A binder for the tail terminator faces a mixed chemical surface, where aromatic and aliphatic side chains lie among charged and polar ones across strands, loops and a helix. It has to cover the greasy parts without leaving buried polar groups short of partners. Every structure and binding outcome here is computed, not measured.

Target sequence: MAIGFPEWWNVGQAGYPNIQKLMRKAFDGLLTNVELTSWFPKPSVYEAQLESGGAYLRFYRTGGRINREEKRDEPKVQIAALTRSSDDSWELIEFVRQVLEEGYGQAAAVVPGTIYTLYAAGEVVGPQLIPELLADDRLVPITYELHTRRPKGLPNYRQALGL

Starting minibinder, 84 residues: SEAVERFFERRERDFERLLRAAAHQSDDVAIHNNTYLIDAYGLRLGYVVEGLPPAEAERIYGRFERLSRENTRRLNEFLRRKHQ

Folding the sequences together gives this model.
């Protein structure tokens, strides 16, 4: 069963991007043996990836909203590195931080292979471990604010709605 | 099982600790930490349910997901009231 959108809605290209997918595209091809995901798989799968020396980067939107005045979406996205060790996870998250600060943070750019522009507006929370939570120290998160815009050439939605 | 109940006891204790700390942190840090807790405990839950029948494991994951949604709702309400 699929959602039935009206004919004037161009599925997948008619609004703000799914930021989790866009972030995965932004990092696509930059790393070897790193799975880009929005969800961690079950232990039998992720432990095998980690045992082989691989890793995960997880992109999860935690908030943000449309800025009507600037005509952009301003999502906040948690980016988490999961590797076999704390040291590797800190290194991996630092790579992410440099891509965002020195790449998409210098100027907005079209994410390769997409129609969307991405700007890394700033680090909201830097890398940290929460020592008293008895958590997995192989998991190192950061949170970034990102800006996106809708594609050009969209239909007149007020007219489509009869407004 | 006893291991499952200890898991949820620890999970809730850490959330309560997070909630107390949120009074002294920026909202962004509190939200960041809540998502980390969900992720970290989600990874750990797989070990806790290892070896259980699939239907039981699925029920426990469902319980975890509902608790995580409820904890997120509680945090958001706390943050809203903090700024009133």
């Amino acid at each position: 069963m699929a959602i039935g959108f009206p004919e004037w809605w161009n599925v997948g290209q008619a609004g703000y991007p799914n930021i989790q997918k866009l972030m995965r595209k932004a990092f696509d091809g930059l790393l070897t043996n790193v799975e880009l995901t929005s969800w961690f798989p079950k232990p039998s799968v992720y432990e095998a990836q980690l045992e082989s020396g691989g890793a995960y980067l997880r992109f999860y939107r935690t908030g943000g909203r449309i800025n009507r005045e600037e005509k952009r979406d301003e999502p906040k996205v948690q980016i988490a590195a999961l590797t076999r060790s704390s040291d590797d996870s800190w290194e991996l998250i630092e790579f992410v931080r440099q891509v965002l600060e020195e790449g998409y943070g210098q100027a907005a750019a079209v994410v390769p292979g997409t129609i969307y522009t991405l700007y890394a507006a700033g680090e909201v929370v830097g890398p940290q471990l929460i020592p008293e939570l008895l958590a997995d120290d192989r998991l190192v998160p950061i949170t970034y604010e990102l800006h996106t815009r809708r594609p050009k050439g969209l239909p007149n939605y007020r007219q489509a709605l009869g407004l | 099982s006893e291991a499952v109940e200890r898991f949820f006891e620890r999970r809730e204790r850490d959330f309560e600790r997070l909630l107390r700390a949120a009074a002294h942190q920026s909202d962004d840090v509190a939200i960041h930490n809540n998502t980390y807790l969900i992720d970290a405990y989600g990874l750990r839950l797989g070990y806790v349910v290892e070896g259980l029948p699939p239907a039981e494991a699925e029920r426990i994951y469902g319980r975890f997901e509902r608790l995580s949604r409820e904890n997120t709702r509680r945090l958001n309400e706390f943050l809203r009231r903090k700024h009133q």

Each step mutates the template, meaning the best binder design so far.

Q: Does Ala40Phe + Leu43Phe enhance binding to the target?

A: No, predicted binding falls sharply. In binder helix 2, Leu43 nestles against target Phe40, Tyr46, Leu82 and Leu139, while Ala40 grazes the target around Asp136. The variant cannot be placed reliably. Two rings may be too bulky here, but their effects cannot be separated.

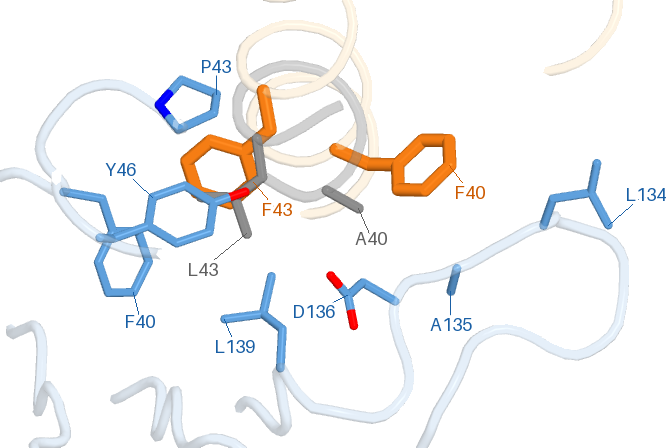
Ala40Phe + Leu43Phe near target Phe40, Tyr46 and Leu139, with old side chains gray, new ones orange and target residues blue. The close-ups each come from a single predicted structure, whose polar contacts are dashed; some don't hold up in repeat predictions, and the text doesn't count them.

Q: Is Thr35Val likely to hurt the interaction?

A: No, it is predicted to help, and it joins the template. Thr35, in helix 2, lies against target Tyr60, Thr62 and Gln78, and valine retains the Tyr60 and Gln78 contacts. Swapping a hydroxyl for a methyl preserves the shape and probably makes burial against these strands cheaper.

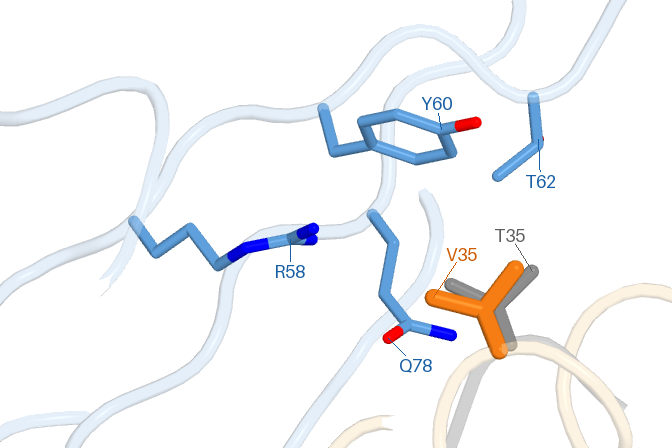
Thr35Val beside target Tyr60, Thr62 and Gln78.

Q: Relative to the template, would Leu18Met raise or lower binding?

A: Neither; modelled binding stays about the same, so leucine remains. In helix 1, methionine rests against target Leu133, which leucine only brushes. The cost of ordering a more flexible chain may cancel the gain.

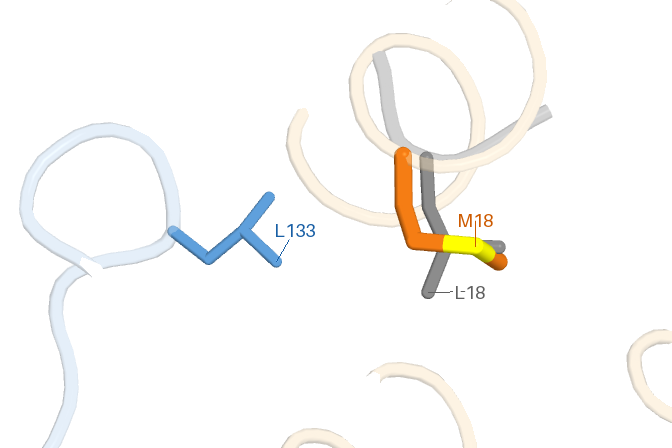
Leu18Met beside target Leu133.

Q: What is the binding outcome of Arg17Thr + Leu37Pro + Arg44His?

A: Greatly impaired predicted binding. Helix 1 loses the hydrogen bond from Arg17 to the backbone of target Glu132, and position 37 loses its faint contact with target Leu133. Binder His44 and Tyr41 do settle against target Leu134. Proline may also distort helix 2, though no mutation is tested alone.

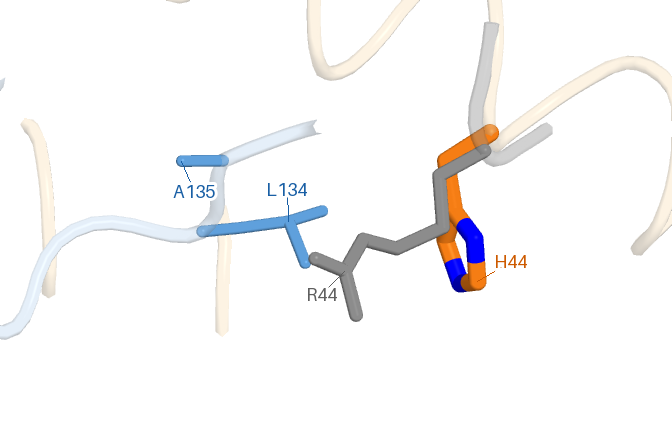
Arg44His beside target Leu134 and Ala135.

Q: Does Tyr36Gly + Arg44Ile enhance binding?

A: No, computed binding is much reduced. From helix 2, Tyr36 spans target Ile130, Ala135, Leu139 and Pro141 and hydrogen-bonds to the backbone of target Asp136. Glycine keeps almost none of this, probably leaving a hollow. Ile44 finds no lasting partner, and binder Arg17 loses its hydrogen bond.

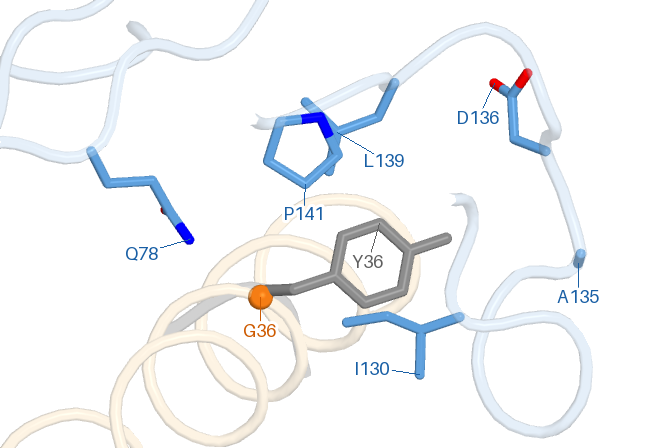
Tyr36Gly among target Ile130, Asp136, Leu139 and Pro141.

Q: Is Asp39Val + Tyr47His likely to hurt the interaction?

A: No, it is expected to help, and both helix 2 mutations enter the template. Position 39 trades its salt bridge with target Arg58 for packing against that residue and target Leu139, while still meeting target Phe40. His47 keeps the hydrogen bond to target Glu47, adds one to target Tyr46 and reaches target Pro43. Binder Val35 also gains target Thr62. Either mutation, or both, could be responsible.

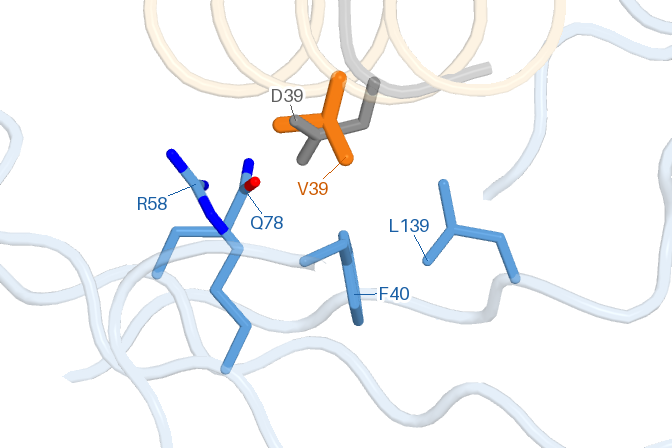
Asp39Val beside target Phe40, Arg58 and Leu139.

Q: Would Val35Ile + Ala40Arg + His47Lys be expected to raise or lower binding?

A: Lower it, by prediction. Ile35 loses target Thr62, and Arg40 merely skims the target loop around Ala135. Lys47 forms a salt bridge with target Glu47 but gives up histidine's hydrogen bonds and sits near target Arg138, which may repel it.

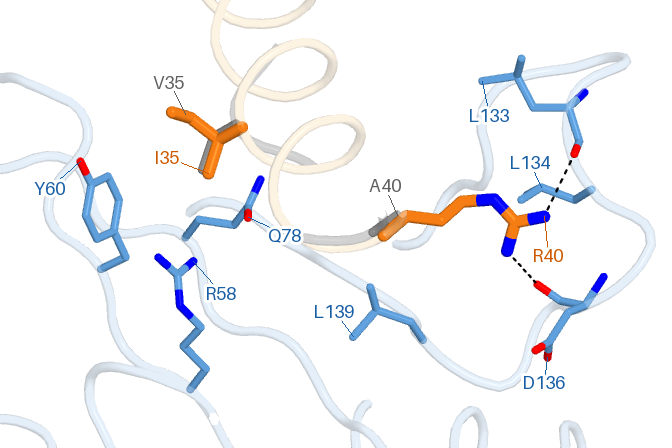
Val35Ile + Ala40Arg with target Tyr60, Gln78, Leu134 and Asp136.

Q: How would you characterise binding after Asp28Met + Leu43Phe?

A: Severely impaired in the model, with no dependable placement. Methionine cannot supply the salt bridge that Asp28, in helix 2, makes with target Lys76. Both variants carrying Phe43 fail alike, which suggests that a ring fits leucine's niche poorly, although neither isolates it.

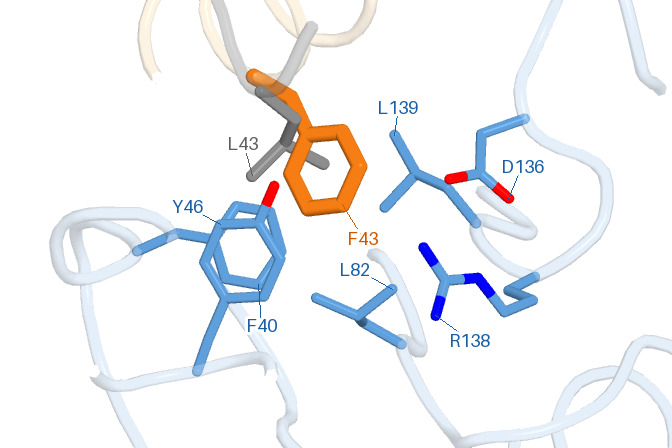
Leu43Phe among target Phe40, Tyr46 and Leu82.

Q: Does Ala3Glu + Asn34His + Ala40Leu enhance binding?

A: Yes, predicted binding improves, and the template takes all three. Positions 3 (helix 1) and 34 (helix 2) have no persistent target contact before or after. Leu40 leans on target Asp136, whereas alanine only grazed target Leu139. Binder Arg17, Leu18 and Ala21 also close against target Glu132. Better filling at position 40 is plausible, but indirect help from the others remains possible.

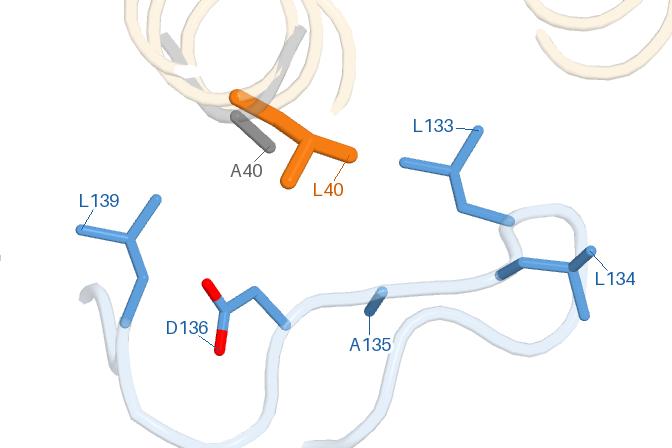
Ala40Leu beside target Ala135, Asp136 and Leu139.

Q: Is Ile31Thr + His32Asn + Glu50Phe likely to hurt the interaction?

A: Yes, the predicted damage is large, and the variant's placement is uncertain. His32, in helix 2, hydrogen-bonds to target Gln78 and Thr143 and fits against target Val125, Pro141 and Ile142. Neighbouring Ile31 and binder loop residue Glu50 hardly reach the target, so losing histidine is the likeliest cause, though unproven.

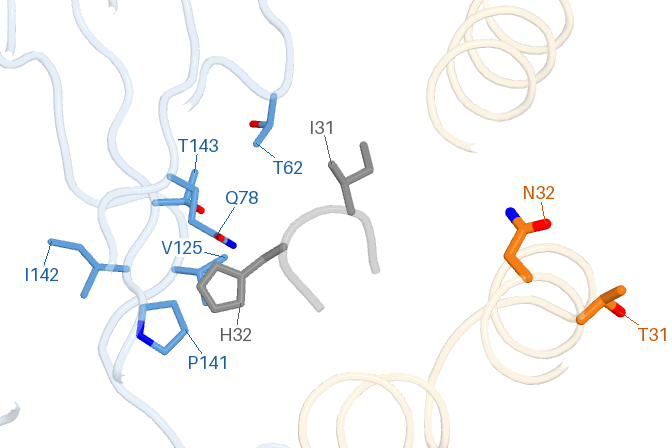
Ile31Thr + His32Asn overlaid on the template's pose, near target Thr62, Gln78 and Thr143.

Q: Would Arg17His + Val35Glu + Tyr36Asn raise or lower binding?

A: Lower it steeply, according to the computation. Glu35 gains a salt bridge with target Arg58, but Asn36 keeps only target Pro141 from tyrosine's partners. His17 scarcely meets target Glu132, and binder Leu18 and Ala21 lose their packing. The new charge pair apparently cannot repay these losses.

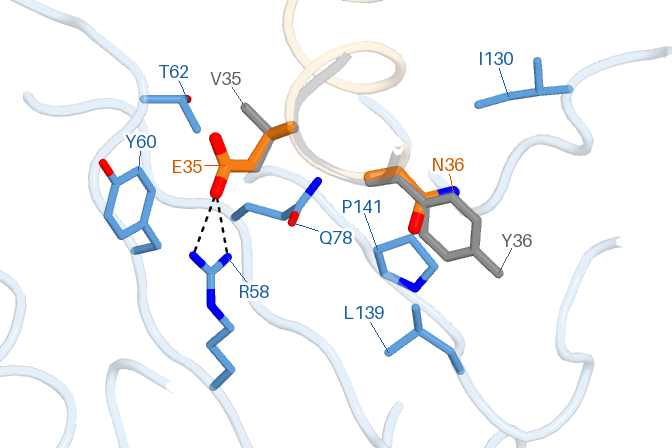
Val35Glu + Tyr36Asn with target Arg58, Tyr60 and Pro141.

Q: What is the binding outcome of Val35Ile + His47Lys?

A: Impaired predicted binding. Ile35 again loses target Thr62, and Lys47 exchanges hydrogen bonds to target Tyr46 and Glu47 for a salt bridge with the latter. Binder Arg44 also loses its hydrogen bond to the backbone of target Leu134. The pair is thus unfavorable even without Arg40, though either member might be responsible.

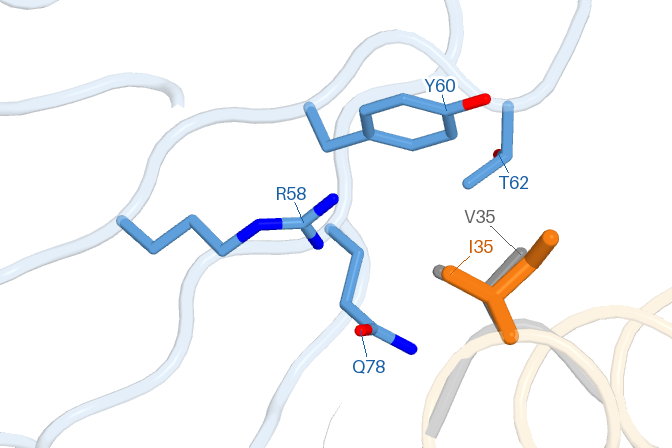
Val35Ile beside target Tyr60, Thr62 and Gln78.

Q: Does Leu18Ile + Tyr36Asp + His47Val enhance binding?

A: No, modelled binding drops heavily. Asp36 still touches target Ile130 and Pro141 but lacks tyrosine's wider packing and its bonds to the target backbone. Val47 forfeits histidine's hydrogen bonds, and Ile18 retains only a glancing contact with target Leu133. Several anchors seem to loosen together.

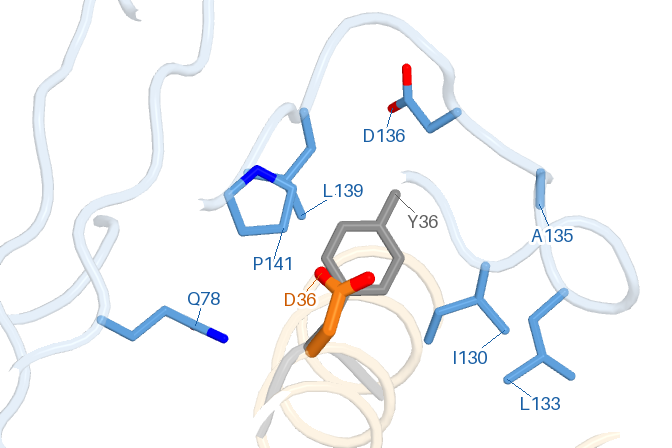
Tyr36Asp among target Ile130, Leu139 and Pro141.

Q: Is Arg17Asn + Ile31Val + Tyr36Phe likely to hurt the interaction?

A: Yes, it is predicted to hurt badly. Phe36 retains target Ile130, Leu139 and Pro141, but the hydrogen bonds to the backbone of target Asp136 and Leu139 vanish with the hydroxyl. Asn17 leaves target Glu132, as do binder Leu18 and Ala21, while position 31 stays marginal. The hydroxyl may matter, but so may Arg17.

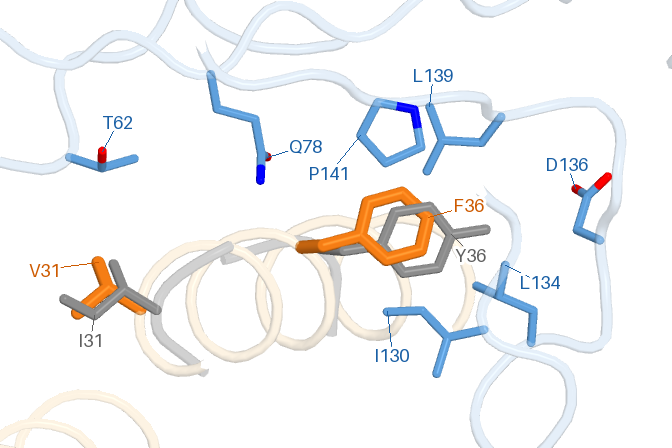
Ile31Val + Tyr36Phe with target Thr62, Ile130, Asp136 and Leu139.

Q: Relative to the template, would Asp28Asn + Arg44Lys raise or lower binding?

A: It is expected to lower it. Neutral Asn28 stays against target Val124 but loses the salt bridge to target Lys76. Lys44 misses arginine's hydrogen bond to the backbone of target Leu134, and helix 1 sheds contacts too. Even conservative swaps can remove specific polar links.

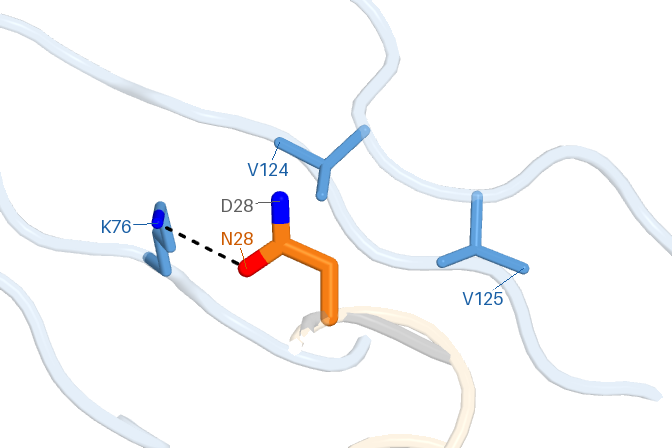
Asp28Asn beside target Lys76 and Val124.

The best design carries Ala3Glu + Asn34His + Thr35Val + Asp39Val + Ala40Leu + Tyr47His. Its interface is modelled with confidence, and its predicted binding is far better than the starting design's.

Its sequence: SEEVERFFERRERDFERLLRAAAHQSDDVAIHNHVYLIVLYGLRLGHVVEGLPPAEAERIYGRFERLSRENTRRLNEFLRRKHQ

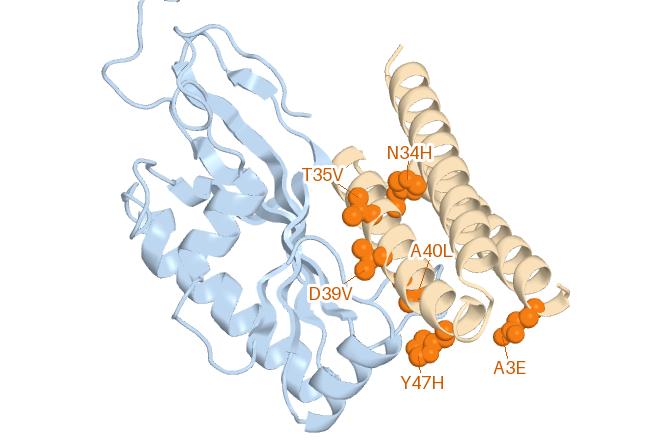
The whole complex, with the target pale blue, the binder pale orange and side chains that differ from the start as orange spheres.

The predictions favor an interface carried by binder helix 2, with compact valines at 35 and 39 and leucines at 40 and 43. Around these they favor specific polar partners: Asp28 for target Lys76, His32 for target Gln78 and Thr143, Tyr36 and Arg44 for the target's backbone, and His47 for target Tyr46 and Glu47. Binder Arg17 and Leu18 add support from helix 1. The predictions discourage phenylalanine at 43, proline within helix 2, replacing His32 or Tyr36, and pairing Ile35 with Lys47. Among the gains, only Val35 is isolated; the other preferences are inferred from mutations made together.